Minibinder variants against a glutathione S-transferase

The target was a glutathione S-transferase from leotiomyceta.

Target sequence: MPPQLTIHHLRVSQSERIVWLCEELGISYTLKCYDRSPLLAPPELASLTPMHTAPVMSLASSTTEKPLNITESGAIAEYILSVYGGDNSGLALAPTHPDFPHYLFWFHFANGTLTPALGRKMFMRLADPTLERPVHAWMEAAVTKALVAMDDRLAHTKAWLAGTDFTAADVMNVFGVTTMRTYSPVDLAPYPNILDWLKRVADREAYRLAMEKGDPDMDWKKGMSPEGPDVHEAWKEVERQSGVVEVPKDKS

Starting binder: PSLDDLFRALDAAPSREDQLLIIVRFIKRLREEARRNSGGDDDDARRFERDFLVVVPLLFSQFPHVF

In silico complex, binder last:
Amino acid sequence: MPPQLTIHHLRVSQSERIVWLCEELGISYTLKCYDRSPLLAPPELASLTPMHTAPVMSLASSTTEKPLNITESGAIAEYILSVYGGDNSGLALAPTHPDFPHYLFWFHFANGTLTPALGRKMFMRLADPTLERPVHAWMEAAVTKALVAMDDRLAHTKAWLAGTDFTAADVMNVFGVTTMRTYSPVDLAPYPNILDWLKRVADREAYRLAMEKGDPDMDWKKGMSPEGPDVHEAWKEVERQSGVVEVPKDKS
Amino acid sequence: PSLDDLFRALDAAPSREDQLLIIVRFIKRLREEARRNSGGDDDDARRFERDFLVVVPLLFSQFPHVF
Repeated sequence: MPPQLTIHHLRVSQSERIVWLCEELGISYTLKCYDRSPLLAPPELASLTPMHTAPVMSLASSTTEKPLNITESGAIAEYILSVYGGDNSGLALAPTHPDFPHYLFWFHFANGTLTPALGRKMFMRLADPTLERPVHAWMEAAVTKALVAMDDRLAHTKAWLAGTDFTAADVMNVFGVTTMRTYSPVDLAPYPNILDWLKRVADREAYRLAMEKGDPDMDWKKGMSPEGPDVHEAWKEVERQSGVVEVPKDKS
Repeated sequence: PSLDDLFRALDAAPSREDQLLIIVRFIKRLREEARRNSGGDDDDARRFERDFLVVVPLLFSQFPHVF
């Protein structure tokens, strides 16, 4: 029997990926939600691992003295798929599947390319809100390259990132082009295939349930819009302290 | 403001939230001092740029978990 699964979810964060994965698999899990305090994770969440990050997965069995706490969203997703996913979940492609190389690429794209590009852009803007330094163009170019790659892929598949089937590769990438925009604004109007893909995501009951369970006070529909969600109030205060001027939405 | 002052303030901060704000405010002061001295001594401009290059990586390395 697999261990008892607890998902520690920081509200308005990448940990929505794991809540959504669990709902897609229809598995039994305990969801524990944490509010930001006011921006960063509260001590109760941060102390669960030495990394102080979210998500955290806690694994408990009747034979262990303490639960095992694991962070790193890609690792958590792979573990859940392998241990709880069942024989025919379809969310992890087998090595023999013709789309397997695409599945691997897009699964790892989320943490290896998309999220870091958005993160570097947002932190550099915080450091230099005048946007006059040439480095900003390089940060924007990295974000544009990632979004163009996603949009071109989706133009080709007309379905999902890995191919014809919805997989965990989609689960991993949606956060970066939706919820994360409350910290790192992106105009999606240039990316019609991403927007069509997000409509397909919104039609999934498991996604809507995950967002309701994890983030009942967040309007996830704004996160899927071309213009994106409002900036998170606590992040807006950090921006104000840095001297960030209001930046018009642009084609990045 | 000196880098020593920054790291003393970071050590004294009651929370990581406060540390983020201390870093952001310090960077803002560096930019303001560089602007005030922009028509002046090249050594001052280089000093402020050096401090900027030290402090900006703290944002990237210490707060990746914002999202």

Every structure and outcome described here came from a model's prediction, not from an experiment.

1. The first candidate made the change R31H in helix 2 of the starting binder, the initial reference. R31 hydrogen-bonded to the target backbone at A127 and S242 and lay against P129. Under the R31H variant, interaction with the target was predicted to be essentially unaffected, and the reference stayed. H31 kept the bond to target A127 and touched D128 and P129, while binder L21 lost contact with target Q241. The bond to target S242 therefore seemed dispensable.

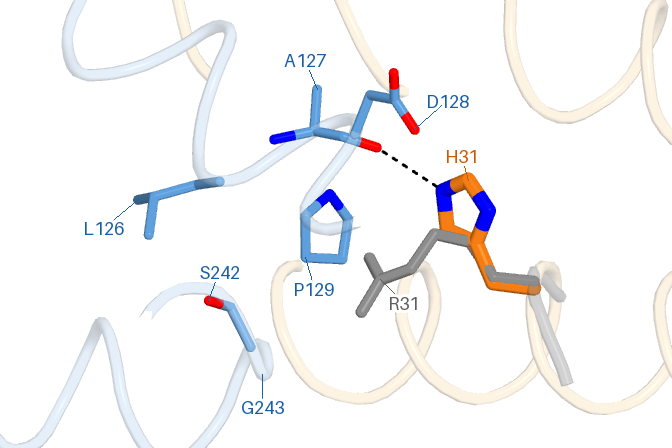
R31H near target A127, D128, P129 and S242, with the old side chain gray, the new one orange and target residues blue. Throughout, dashed lines are the polar contacts of just the one model drawn; the text follows the consensus of the predictions, so the two can differ.

2. R31P put proline in place of the same arginine, with its bonds to target A127 and S242. Per the model, binding after R31P moved downward relative to the reference, and the change was dropped. The candidate could not be placed reliably on the target. Proline lacks a backbone NH and tends to break helices, which may explain why it cost more than histidine.

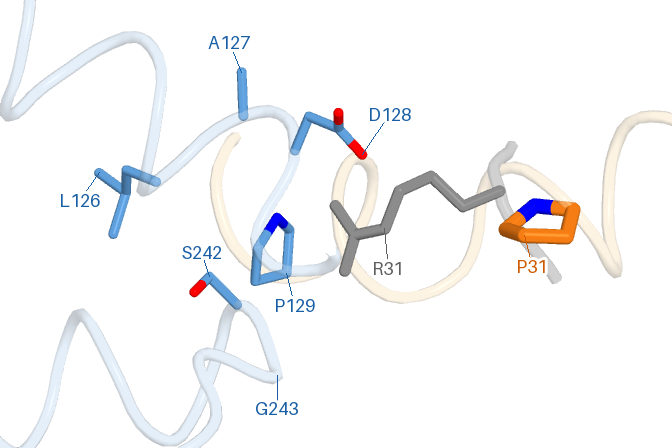
R31P laid onto the earlier design's pose, near target A127, P129 and S242.

3. E17I/L20V altered two positions in helix 2. E17 rested on target P38 and L39 and hydrogen-bonded to the backbone of L39 and L40, while binder L20 touched target V238. Put simply, E17I/L20V was expected to make the binder stick less tightly, and it was set aside. No dependable pose emerged. An isoleucine side chain cannot make glutamate's hydrogen bonds, and valine has less reach than leucine, so either change could have been responsible.

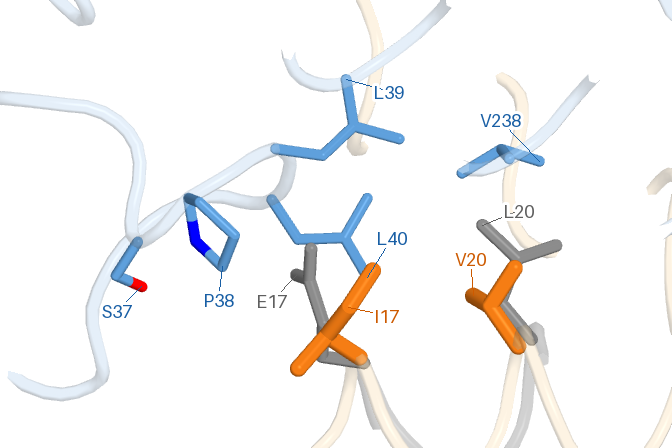
E17I/L20V with target P38, L39, L40 and V238.

4. F63M, in helix 3, replaced a ring that sat against target L40 and F123. In silico, F63M raised affinity for the target by a large margin, and this candidate became the reference. M63 still met target F123 but exchanged L40 for G119 and R120. Binder H65 moved from target T53 to H52, bonding to its backbone, while binder L21 and V56 lost contact with target Q241 and A127, respectively. Flexible, nonpolar methionine probably fitted against the target helix better than the rigid ring had.

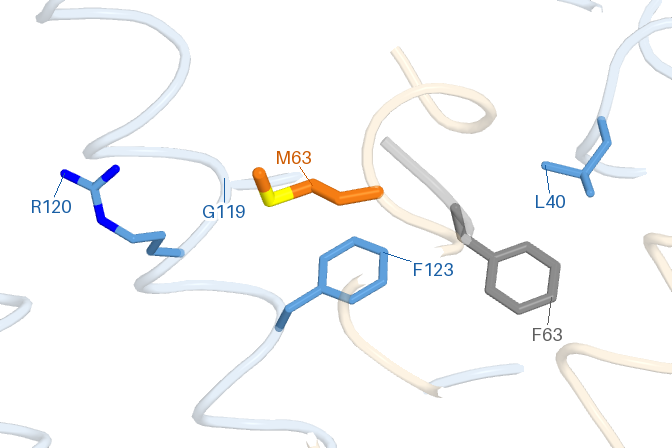
F63M among target L40, G119, R120 and F123.

5. L20A/E49R shortened the helix 2 leucine that touched target V238 and reversed the charge of a helix 3 glutamate salt-bridged to target R133. Under this variant, the modelled interaction was strongly disfavoured, and neither change was kept. The binder's placement was uncertain. Repulsion between R49 and target R133 was a plausible cause, as was reduced nonpolar contact at binder position 20, but the two were not tested apart.

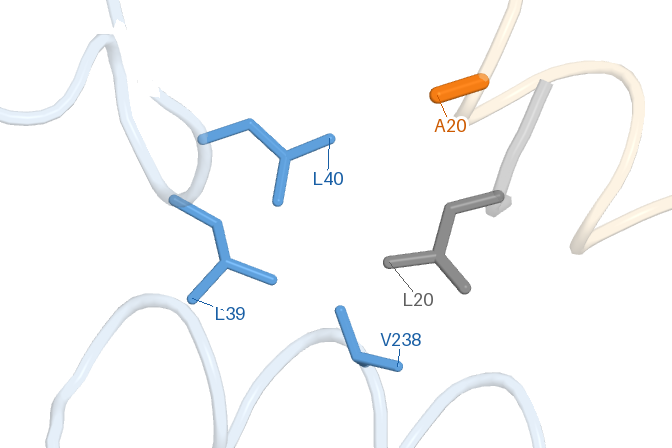
L20A laid onto the earlier design's pose, near target L39, L40 and V238.

6. F67W enlarged the binder's C-terminal loop residue, which nestled among target T115, G119, M122, F175, M180 and Y183 and shared a backbone-to-backbone hydrogen bond with Q14. Per the model, binding moved neither up nor down to any clear degree, so F67 remained. W67 held these contacts except target Y183, and binder V66 lost target L39. The pocket apparently accepted either aromatic side chain without rewarding extra bulk.

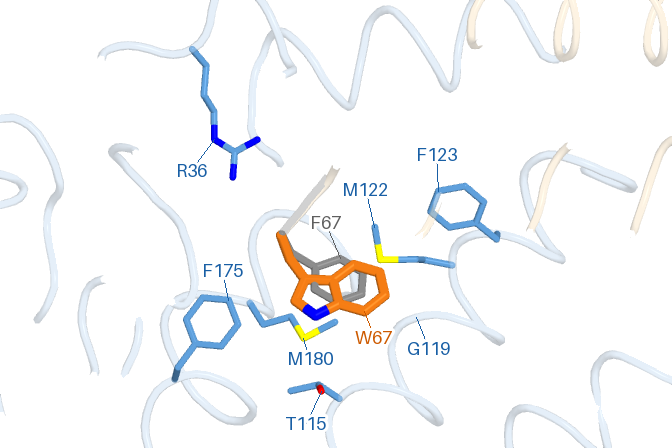
F67W among target T115, G119, M122, F175 and M180.

7. L20T/F60I changed the leucine beside target V238 along with a helix 3 phenylalanine that spanned target R120, F123 and M124. Put simply, the pair was predicted to loosen the binder's hold, and the reference stood. T20 only grazed target L40, and I60 reached only target F123. Both positions had given up nonpolar contact, which likely explained the decline, though neither could be blamed alone.

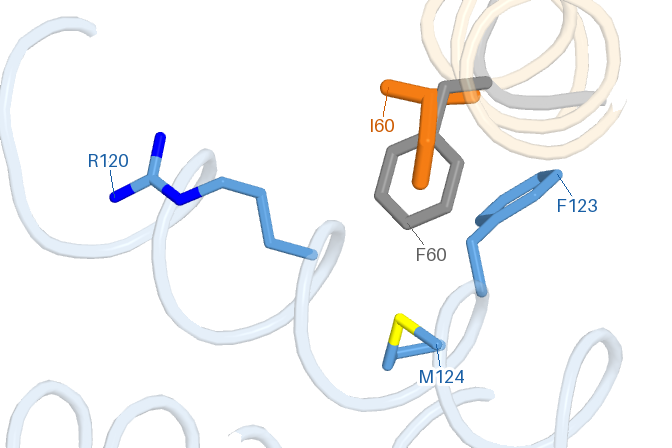
F60I beside target R120, F123 and M124.

8. F52W/H65Y changed two rings in helix 3. F52 lay against target M124, A127 and R133, while H65 touched target L40 and H52 and bonded to the latter's backbone. In silico, F52W/H65Y raised affinity, and both changes joined F63M in the reference. W52 kept its neighbours and added a hydrogen bond to the backbone of target A127, and Y65 settled against target L40 and T53. Binder L21 regained target Q241, and binder R31 traded target P129 and S242 for a salt bridge with D128. Tryptophan's ring NH, a donor that phenylalanine lacks, may have helped, but neither change was isolated.

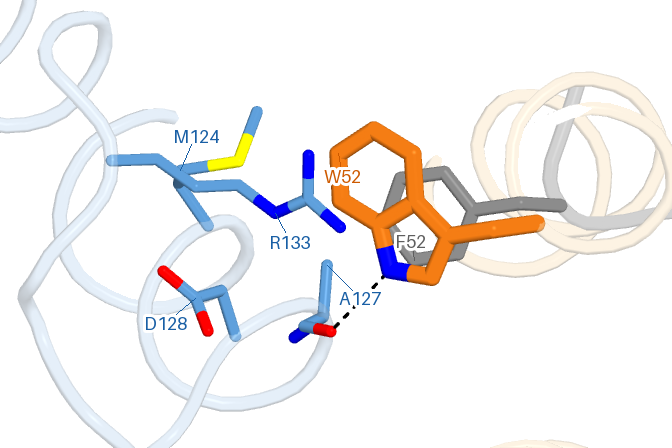
F52W beside target M124, A127, D128 and R133.

9. M63E introduced a negative charge where methionine met target G119, R120 and F123. Under the M63E variant, interaction was computed to be heavily disfavoured, and methionine stayed. E63 touched only target F123 and made no salt bridge with R120. Among other shifts, binder R16 lost its hydrogen bond to target H52, and binder K28 and V66 lost target G243 and L39, respectively. The carboxylate probably paid a price for leaving water without finding a charged partner.

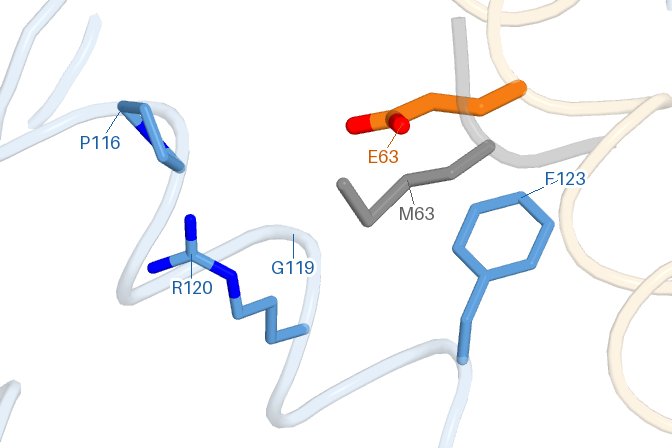
M63E near target P116, G119, R120 and F123.

10. W52Y/F60L shrank two helix 3 residues: W52, which covered target M124, A127 and R133, and F60, which covered target R120, F123 and M124. Per the model, binding moved downward from the reference, and the pair was discarded. Y52 found no lasting contact, L60 lost target R120, and the salt bridges from binder E49 to target R133 and binder R31 to target D128 disappeared. New contacts by binder R31 and V56 evidently did not compensate. This surface seemed to need large rings at one or both positions.

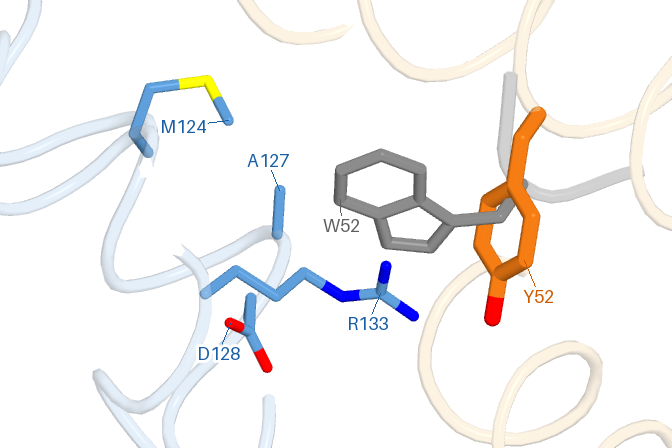
W52Y beside target M124, A127, D128 and R133.

11. L21D placed aspartate in helix 2, where leucine leaned on target V238 and Q241. Put simply, L21D was predicted to make the binder stick far less tightly, and it was not adopted. D21 merely brushed target Q241. Its neighbours suffered too: binder L20 left target V238, binder V24 left target L126, and binder R25 lost its hydrogen bond to target Q241. A short, charged side chain appeared to unsettle this whole stretch of the helix.

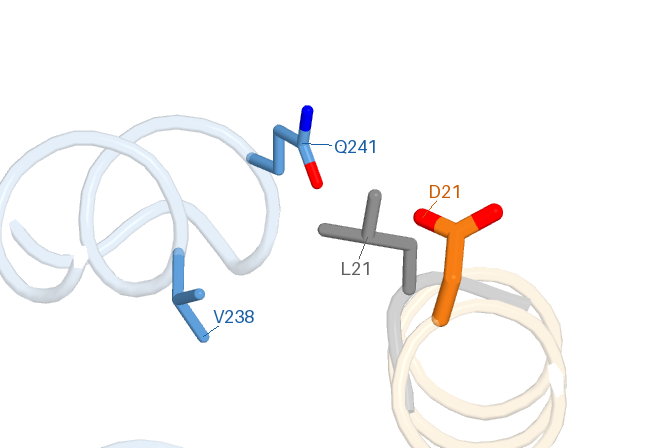
L21D opposite target V238 and Q241.

12. Q62L replaced a polar helix 3 residue that only skimmed target F123. In silico, Q62L raised affinity for the target, and it was carried into the reference. L62 also made only glancing contact with target F123, while binder R16 shifted its packing from target L40 to H52. The contacts did not explain the gain. Leucine may have steadied the helix or suited the nonpolar surroundings.

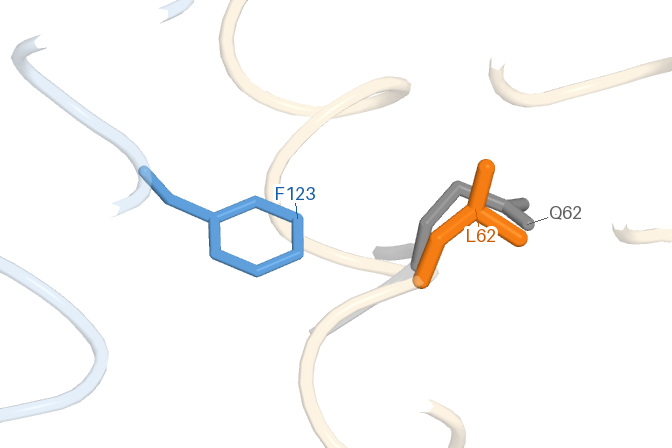
Q62L next to target F123.

13. R31H was tried on the updated reference, where R31 bonded to the backbone of target A127 and rested on P129. Under this variant, the predicted interaction was largely unaffected, and arginine was retained. H31 touched only target P129. Binder V56 gained target A127, and binder F67 lost target F175. Together with candidate 1, this suggested that hydrogen bonds from position 31 mattered little.

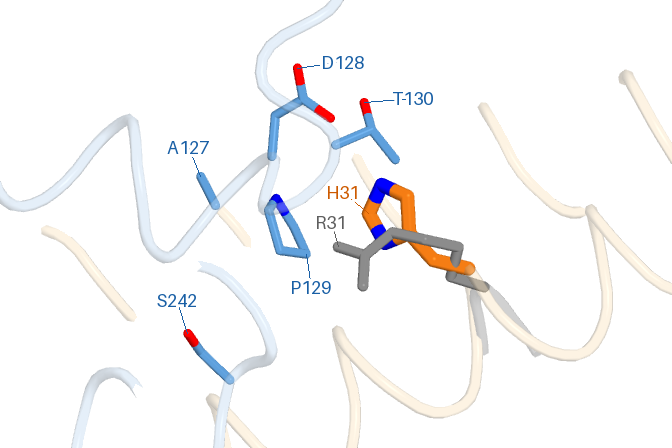
R31H near target A127, D128, P129 and T130.

14. I27N put a polar amide in helix 2, where isoleucine contacted target A127. Per the model, binding after I27N stayed about level, leaving the reference in place. N27 hydrogen-bonded to the target backbone at L126 and A127, while binder V24 lost target L126 and binder M63 lost target R120. The new bonds may have roughly offset the lost packing.

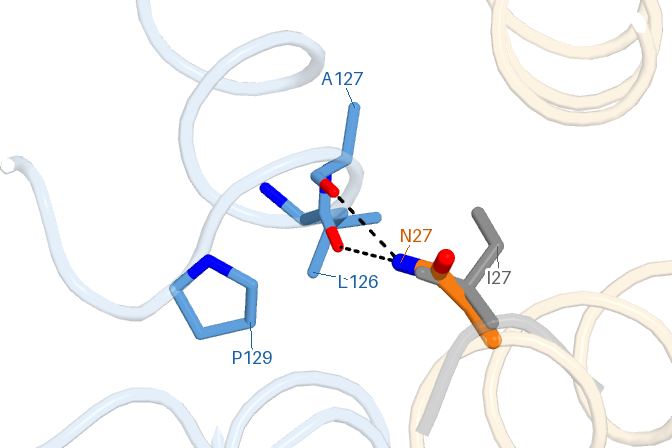
I27N beside target L126, A127 and P129.

15. M63E was made with L62 now alongside, again replacing the methionine against target G119, R120 and F123. Put simply, M63E was expected to weaken the binder's grip, and it was rejected. This time E63 touched target G119 and F123 and hydrogen-bonded to the backbone of R120, but binder V66 and F67 lost target L39 and T115, respectively. The fuller contact may have made the penalty milder than in candidate 9, yet charge still seemed ill suited to the site.

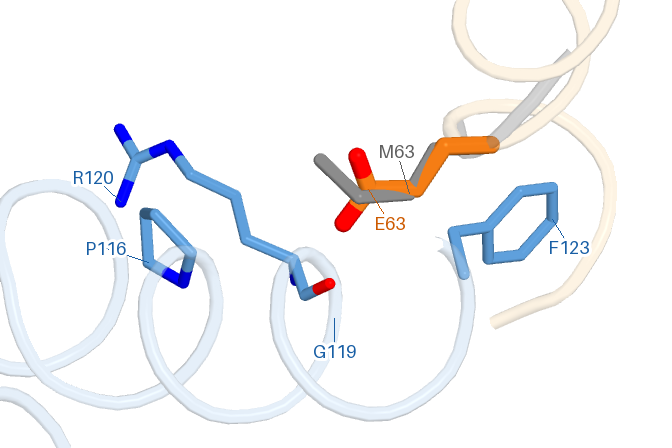
M63E with target P116, G119, R120 and F123.

16. L62M exchanged the helix 3 leucine at the edge of target F123 for methionine. In silico, L62M did not appreciably alter affinity, and leucine stayed. M62 made fuller contact with target F123, while binder V24 lost target L126. Both side chains are nonpolar and favour helices, which perhaps mattered more here than direct contact.

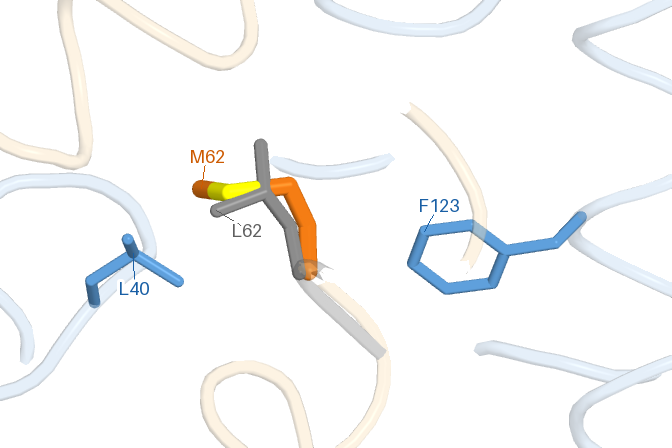
L62M near target L40 and F123.

The best design overall was candidate 12, carrying F52W/Q62L/F63M/H65Y. It was predicted to bind far better than the start, and its interface was modelled with confidence.

Final binder: PSLDDLFRALDAAPSREDQLLIIVRFIKRLREEARRNSGGDDDDARRFERDWLVVVPLLFSLMPYVF

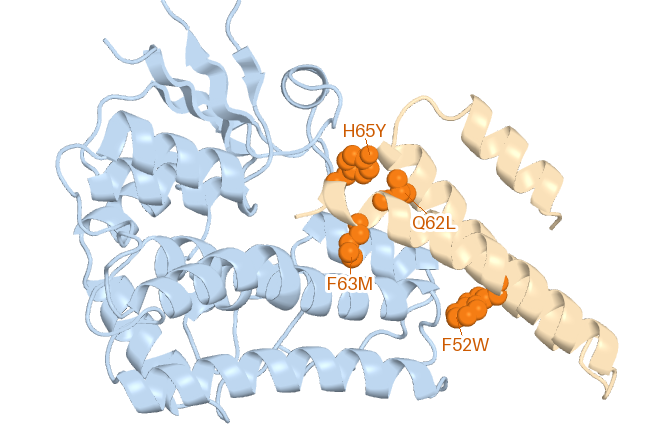
The whole final complex, with the target pale blue, the binder pale orange and side chains that differ from the start as orange spheres.

The predictions favoured a broad nonpolar face on binder helix 3, laid along the target helix from G119 to A127. Methionine suited binder position 63 far better than phenylalanine, and leucine or methionine suited position 62. Large rings were favoured at 52 and 60, and tyrosine at 65, although these were judged only in paired changes. Binder L59 and V66 also lay against target F123 but were never varied. At position 67, either phenylalanine or tryptophan occupied the pocket around target M122, F175 and M180.

On binder helix 2, the predictions favoured leucine at 21, and probably at 20, facing target V238 and Q241. The best design also kept binder E17 bonded to the target backbone at L39 and L40, and binder E49 paired with target R133, though neither was changed alone. Binder positions 27 and 31 were more forgiving, accepting asparagine and histidine, respectively. The predictions argued against acidic residues at 21 or 63, proline at 31 and, less certainly, smaller side chains at 20, 52 or 60 and the loss of glutamate at 17 or 49.